# Shaping a nanobody to a GOLD domain surface

The surface this nanobody covers is made mostly of β-strands, with exposed backbone, hydrophobic patches and charges of both signs. It belongs to the target, a GOLD domain-containing protein from Christiangramia.

Target sequence: MRTSLNLLFIALFVLMNVSCNEDDVETDCITGEVALIDKVEAPETAMVNETVSIDVTFLIKNTCGSFTDFKESSTEEGKIIEVLVAYFGCNCAQAIKKDTRTYEFTPRSAGVYQLNFRSSTNELITINIEVTEQS

Starting nanobody: EVQLVESGGGLVQPGGSLRLSCVGSGRTVGEMENGWYRQAPGQEPEFLARINPFDIPEYADSVKGRFTISRDLAKSTVYLQMDYLKPEDTAVYYCNADTEINWNFAWGQGTQVTVSS

Predicted complex (target, then binder):
Amino acid sequence: MRTSLNLLFIALFVLMNVSCNEDDVETDCITGEVALIDKVEAPETAMVNETVSIDVTFLIKNTCGSFTDFKESSTEEGKIIEVLVAYFGCNCAQAIKKDTRTYEFTPRSAGVYQLNFRSSTNELITINIEVTEQS
Amino acid sequence: EVQLVESGGGLVQPGGSLRLSCVGSGRTVGEMENGWYRQAPGQEPEFLARINPFDIPEYADSVKGRFTISRDLAKSTVYLQMDYLKPEDTAVYYCNADTEINWNFAWGQGTQVTVSS
Repeated sequence: MRTSLNLLFIALFVLMNVSCNEDDVETDCITGEVALIDKVEAPETAMVNETVSIDVTFLIKNTCGSFTDFKESSTEEGKIIEVLVAYFGCNCAQAIKKDTRTYEFTPRSAGVYQLNFRSSTNELITINIEVTEQS
Repeated sequence: EVQLVESGGGLVQPGGSLRLSCVGSGRTVGEMENGWYRQAPGQEPEFLARINPFDIPEYADSVKGRFTISRDLAKSTVYLQMDYLKPEDTAVYYCNADTEINWNFAWGQGTQVTVSS
């Protein structure tokens, strides 16, 4: 009798504390990261008020991955651009693929624009674009 | 570990408004960049808005003027106010946070918004 009552209290306590267990992985299978960049293709020159298109090729590590956006940040050393990817799903084929998306900006003044694309944790791919006034 | 939970989704008529909430781990909401994304069935995820630790927002062109990101640090909560909703705004809405660990982002599980008459 005592042993059965103790088991009931333990079982009830366990049930009350298990409601948020990590066992339901399917509803929590969303992750995101900064993607590794394979290459960046940009023009060497452009004109003021003309949109510049830069093709960025990056890696997606499995079949659940999708490009979400480019993220810009400013540092003492210039603008840093990162590719963000999100992974939706728990059952993803482990097949690395490459995707290419276009980063665009429209310069409003002449000058040399330095754009730093973060290719990995410790590496940047630096692009310099000489922007001139239209005649 | 950063954990995020979205709420405030639901059914709304065209032209209506909703405010989404994203409750996160303590000070991480105030110390990290937070964002809102959505995904309609069969579509890629779409960036909507982000807010940096200095309260400077950025918006996608598709929602600028209709959506407003904000936060309440005392409640560890990020908000997305959505006004003038359209049927094409129907999607699952997700919040995320930059975890600063290996450039990974934490994401919530999503909340459904349906705009239909």

Every structure and outcome here is computed, with predicted complexes judged at their interface, and nothing is measured. Numbering runs sequentially along each chain, without an antibody scheme. Swaps are always in the binder, and each mutant is built on and compared with the baseline, the best design so far.

## CDR2 and the flanking loops

What happens with R50K in CDR2 and W103T in CDR3?

Result: Computed binding drops sharply. In the baseline, binder R50 forms a salt bridge with target D69, and binder W103 rests on target V34, R118, S120 and T121. The mutant has no reliable predicted pose, and the two swaps cannot be told apart.

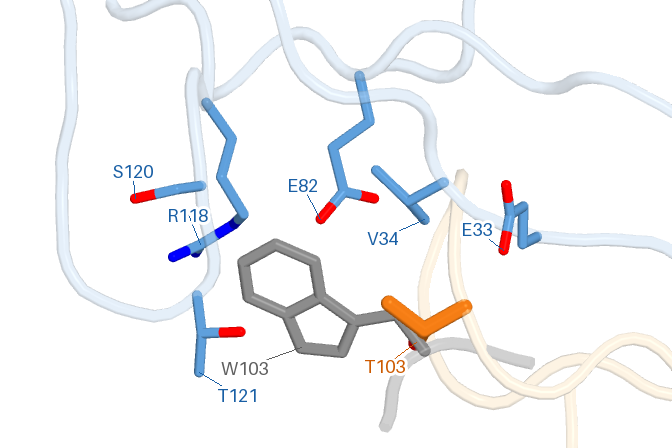
W103T, laid onto the earlier pose near target V34, R118 and T121, with the old side chain gray, the new one orange and target residues blue. These views use one predicted model apiece and draw its polar contacts as dashes; the text counts only contacts that most of the models share.

And if R50K is paired with E33I in CDR1?

Result: This mutant badly underperforms in silico. Isoleucine cannot reproduce binder E33's salt bridge to target K71, so both salt bridges are disturbed together, and no dependable pose emerges.

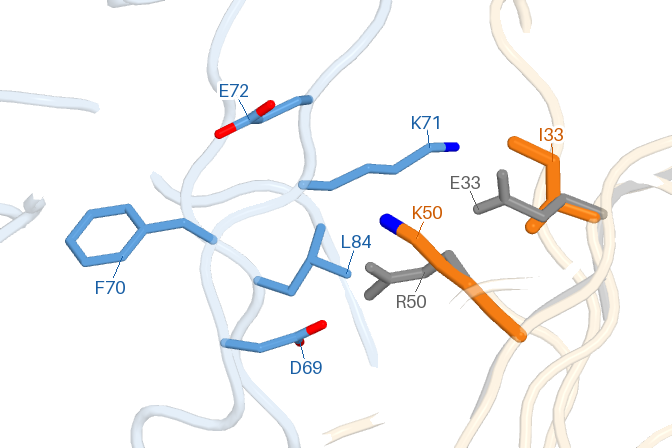
R50K and E33I, laid onto the earlier pose near target D69 and K71.

How do the smaller side chains of E33V and R50S fare?

Result: Again, computed binding falls a long way. Neither valine nor serine has a charge to offer target K71 or D69, and the binder's placement is uncertain.

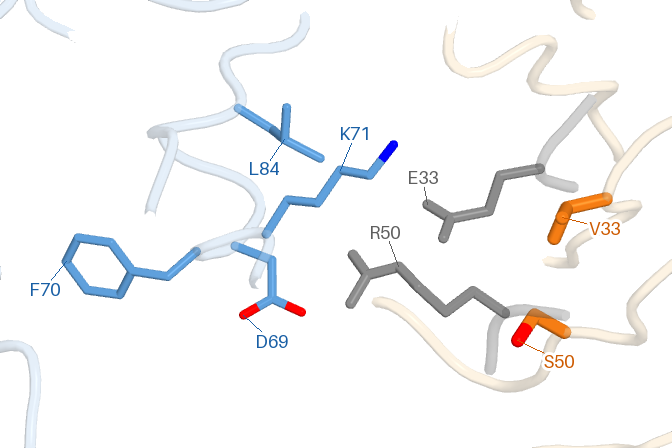
R50S and E33V near target D69, F70 and K71.

What about R50L, W103R, N104K and F105H together?

Result: The mutant falls far short in silico and has no trustworthy pose. It gives up the charge facing target D69 and changes two packing rings, including binder F105 on target G32 and L84. No single swap can be blamed, and the starting design remains the baseline.

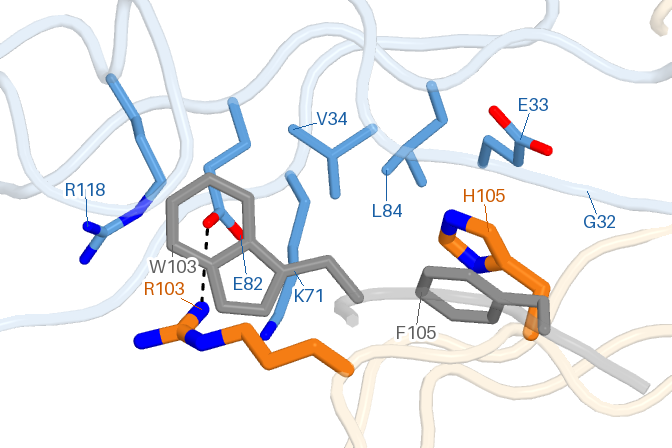
W103R and F105H near target G32, V34, L84 and R118.

## Individual side chains in CDR3 and CDR2

What does N104K do alone?

Result: Computed binding goes up, and this becomes the baseline. The asparagine only grazes target G32, whereas lysine forms a salt bridge with target E33. That pairing seems to outweigh the nearby positive charge of target K61.

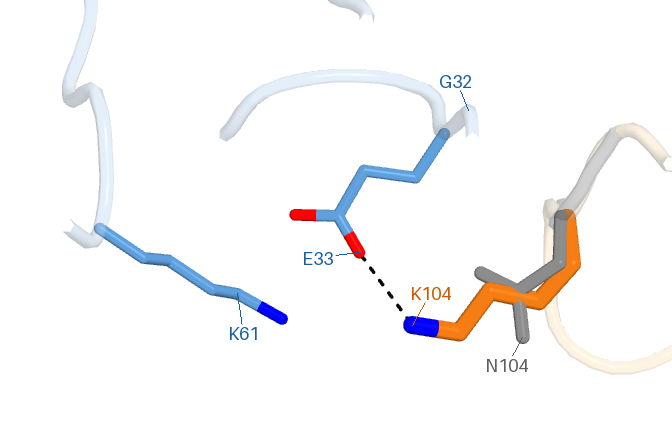
N104K near target G32, E33 and K61.

How does D98L, early in CDR3, compare?

Result: It underperforms in silico by a wide margin. Binder D98 forms a salt bridge with target K71, which leucine hardly reaches. Binder W103 also loses its backbone hydrogen bond to target V34. The likely cost is removing a charge partner with nothing to replace it.

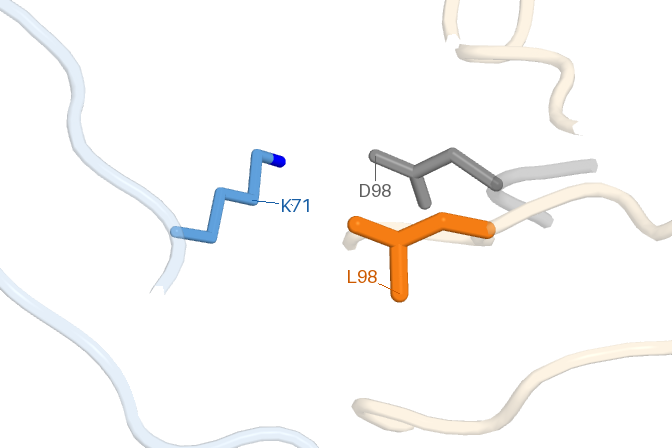
D98L near target K71.

What follows from W103I?

Result: Computed binding goes down. Isoleucine keeps the backbone hydrogen bond and packing at target V34 but loses target R118 and T121, probably for lack of reach.

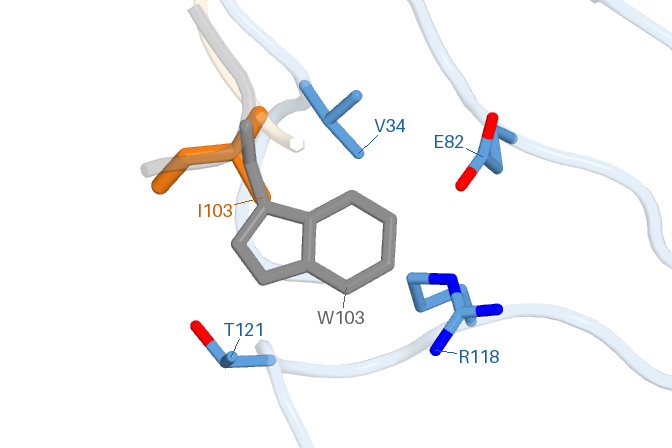
W103I near target V34, R118 and T121.

What about R50K by itself?

Result: The fall in computed binding is steep, with no reliable pose. Lysine keeps the positive charge, so target D69 may need arginine's longer reach and flat, hydrogen-bonding guanidinium group. Losing R50 could be enough to explain the earlier mutants that changed it.

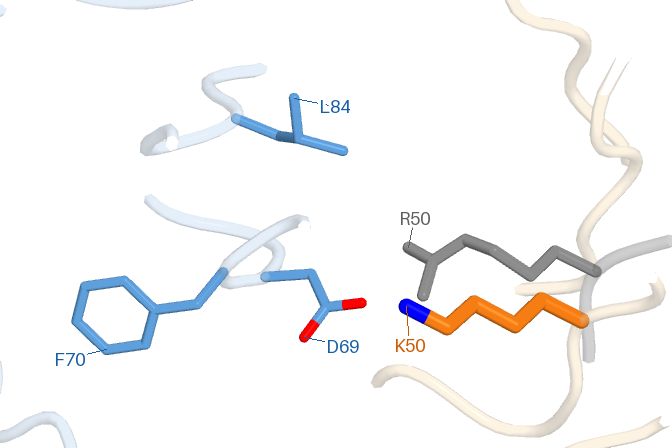
R50K near target D69, F70 and L84.

Where does F105L leave the design?

Result: It underperforms the baseline in silico. Leucine retains the backbone hydrogen bond to target G32 and packing on target G32 and L84, and it also touches target E33. These contacts do not explain the decline.

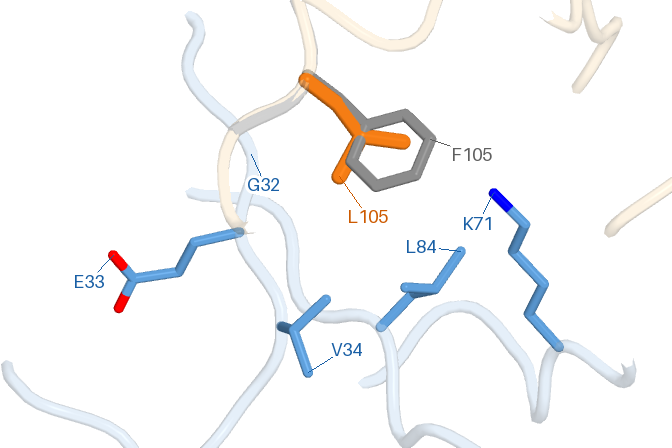
F105L near target G32, E33 and L84.

## CDR3 and its surroundings

What comes of combining E33D with W103L?

Result: The pair outperforms the baseline in silico and is carried forward. Binder D33 preserves the salt bridge to target K71, which binder R50 now packs against too. Binder L103 keeps tryptophan's contacts with target V34, R118 and T121, so this patch apparently needs no aromatic ring. Neither swap can claim the gain alone.

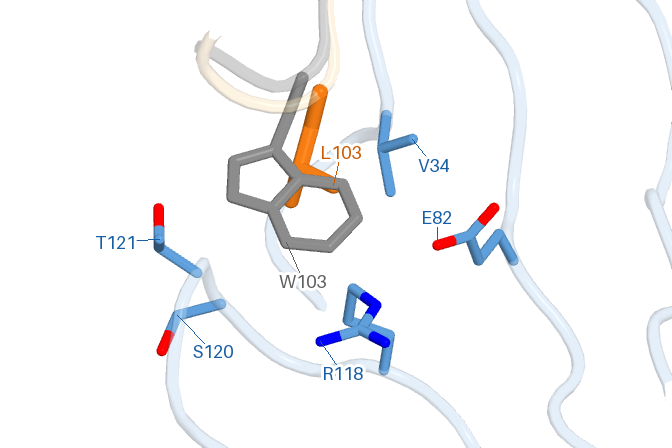
W103L near target V34, R118 and T121.

Now, what of F54E in CDR2 with D98L, N102T and F105I in CDR3?

Result: Computed binding rises, giving a new baseline. Binder L98 packs on target V34 and K71, while binder E100 picks up a salt bridge to that lysine. This replacement charge may be why D98L is tolerated here. Binder I105 keeps phenylalanine's contacts, and binder positions 54 and 102 make no lasting contact. The credit belongs to the set.

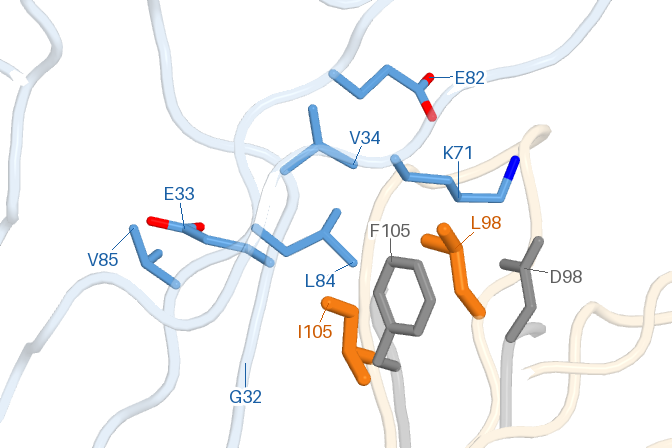
F105I and D98L near target G32, V34, K71 and L84.

How do L103V and I105L fare together?

Result: The mutant trails far behind in silico. Valine merely brushes target E33 and V34, losing the backbone hydrogen bond and the packing on target R118 and T121. Binder L105 stays on target G32 and L84 but leaves target E33. The shortened side chain at 103 is the likelier culprit, though it is not isolated.

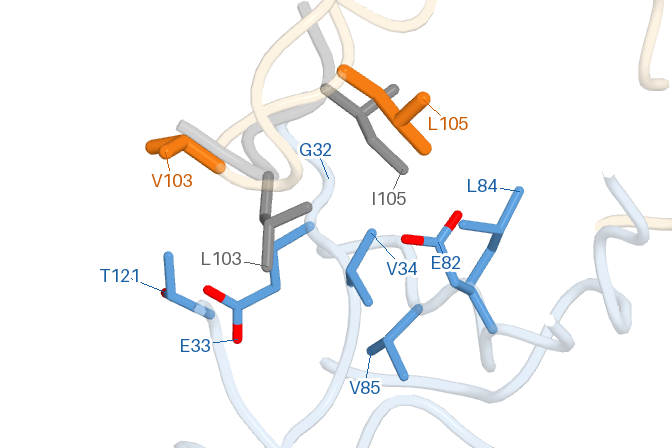
I105L and L103V near target G32, V34, L84 and T121.

What happens with D55G in CDR2 and T99D in CDR3?

Result: Computed binding goes up, and both swaps join the baseline. Neither position holds a steady target contact before or after. Binder Q39 even leaves target F88, and binder L98 leaves target V34, so the contacts offer no explanation.

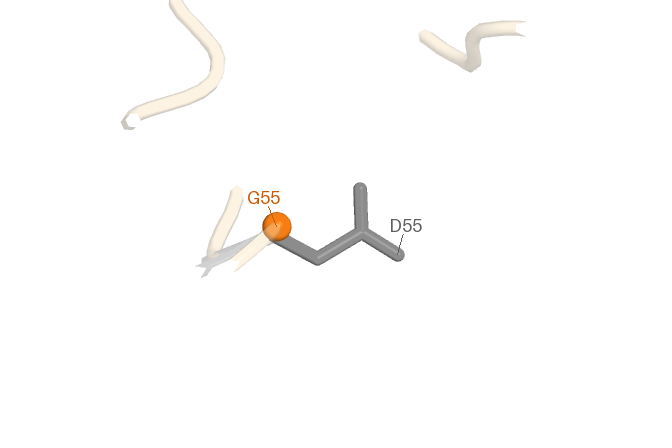
D55G, with no target residue close enough to be drawn.

## The face of CDR3

What do D33E, I101R, L103R and I105T do as a group?

Result: Down goes computed binding. Binder R103 gains a salt bridge with target E82, but sits near the positive target R118 and loses packing there and on target S120 and T121. Binder T105 adds a hydrogen bond to target G32 but loses target E33 and L84. Binder E33 still pairs with target K71, and binder R101 has no steady contact. The new polar bonds apparently do not repay the lost packing.

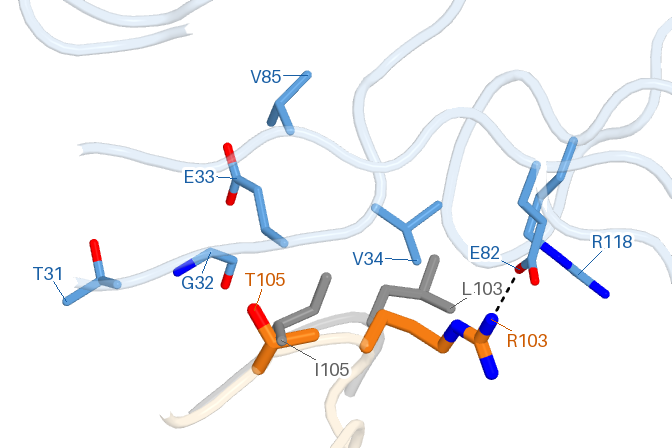
L103R and I105T near target G32, V34, E82 and R118.

How does E100W with L103I compare?

Result: It underperforms heavily in silico. Tryptophan gives up binder E100's salt bridge to target K71 and finds no stable partner. Binder I103 holds target V34 and T121 but loses target R118 and S120. Both losses plausibly contribute.

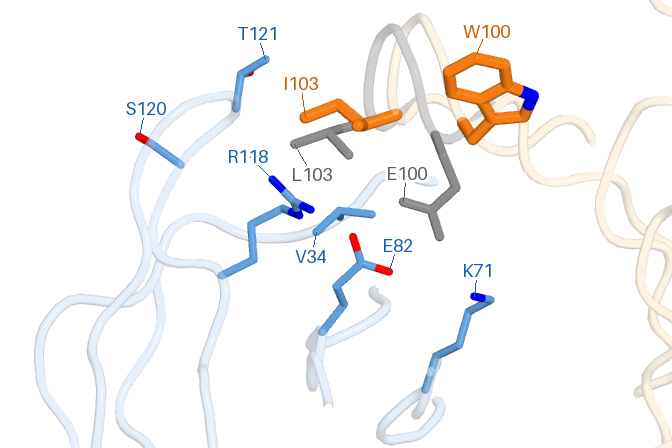
L103I and E100W near target V34, K71, R118 and S120.

What is the effect of I105Y?

Result: Computed binding declines. Tyrosine keeps the backbone bond to target G32 and packing on target G32 and L84, but loses target E33. That loss may not be the whole story, since F105L touches target E33 and also underperforms.

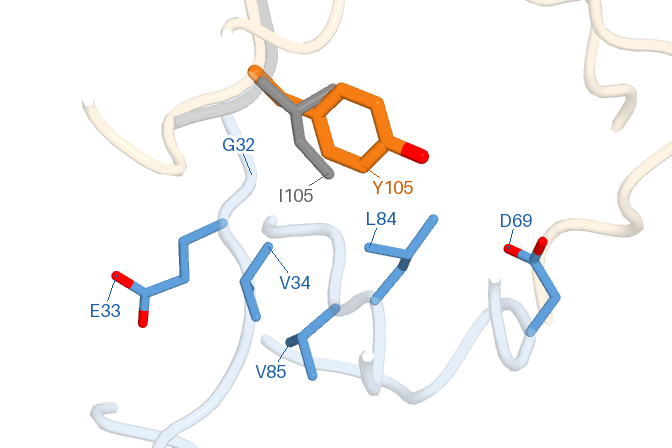
I105Y near target G32, E33 and L84.

And with E100D added to I105Y?

Result: Here the drop in computed binding is large. Tyrosine makes the same contacts as before, while binder D100 loses the salt bridge to target K71. Since I105Y alone costs less, aspartate is probably too short for this position.

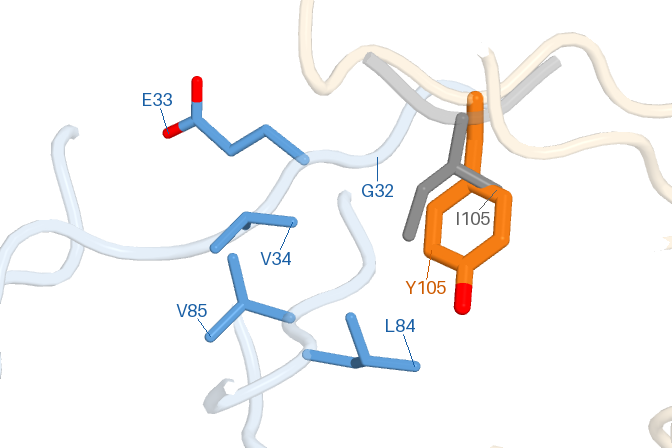
I105Y near target G32, V34 and L84.

What about V29I, D33E, I56S and L103R?

Result: This mutant underperforms in silico. Binder positions 29 and 56 have no steady contact, and binder E33 keeps its salt bridge. Binder R103 again trades packing for a salt bridge with target E82, now near the positive charges of target K71 and R118. Binder E100 also loses target K71. Arginine seems a poor fit, though the swaps are not separated.

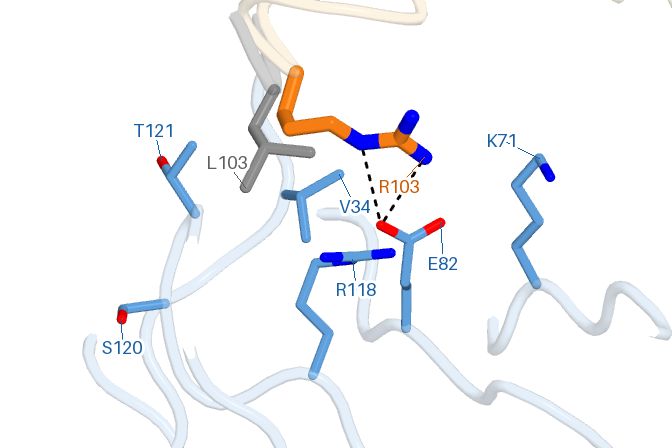
L103R near target K71, E82 and R118.

## What the target wants

The best design carries E33D, F54E, D55G, D98L, T99D, N102T, W103L, N104K and F105I. It far outperforms the start in silico, with a confidently predicted interface.

Final nanobody: EVQLVESGGGLVQPGGSLRLSCVGSGRTVGEMDNGWYRQAPGQEPEFLARINPEGIPEYADSVKGRFTISRDLAKSTVYLQMDYLKPEDTAVYYCNALDEITLKIAWGQGTQVTVSS

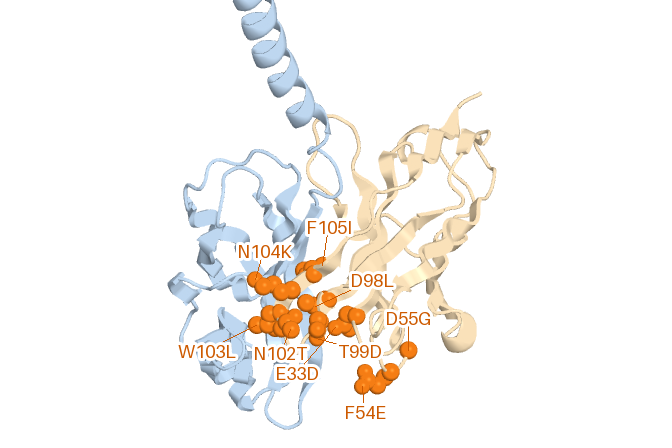
The whole final complex, with the target pale blue, the binder pale orange and side chains that differ from the start as orange spheres.

The predictions favor matched charges: binder R50 for target D69, binder K104 for target E33, and binder D33 and E100 around target K71. Leucine at binder 98 is favored only in a design where E100 supplies a salt bridge.

They also favor hydrophobic side chains where CDR3 bonds to the target backbone: binder L103 across target V34, R118, S120 and T121, and binder I105 over target G32, E33 and L84.

The framework contacts, never swapped, persist as well. Binder Y37 and F47 meet target D69, binder E44 pairs with target R101, and binder P45, Y94 and W107 cover the patch around target I30 and F88.

The predictions argue against replacing binder R50, even with lysine, and against shortening binder E100 or removing its charge. They also disfavor mutants with β-branched residues or arginine at binder 103, and those with leucine, tyrosine or threonine at binder 105.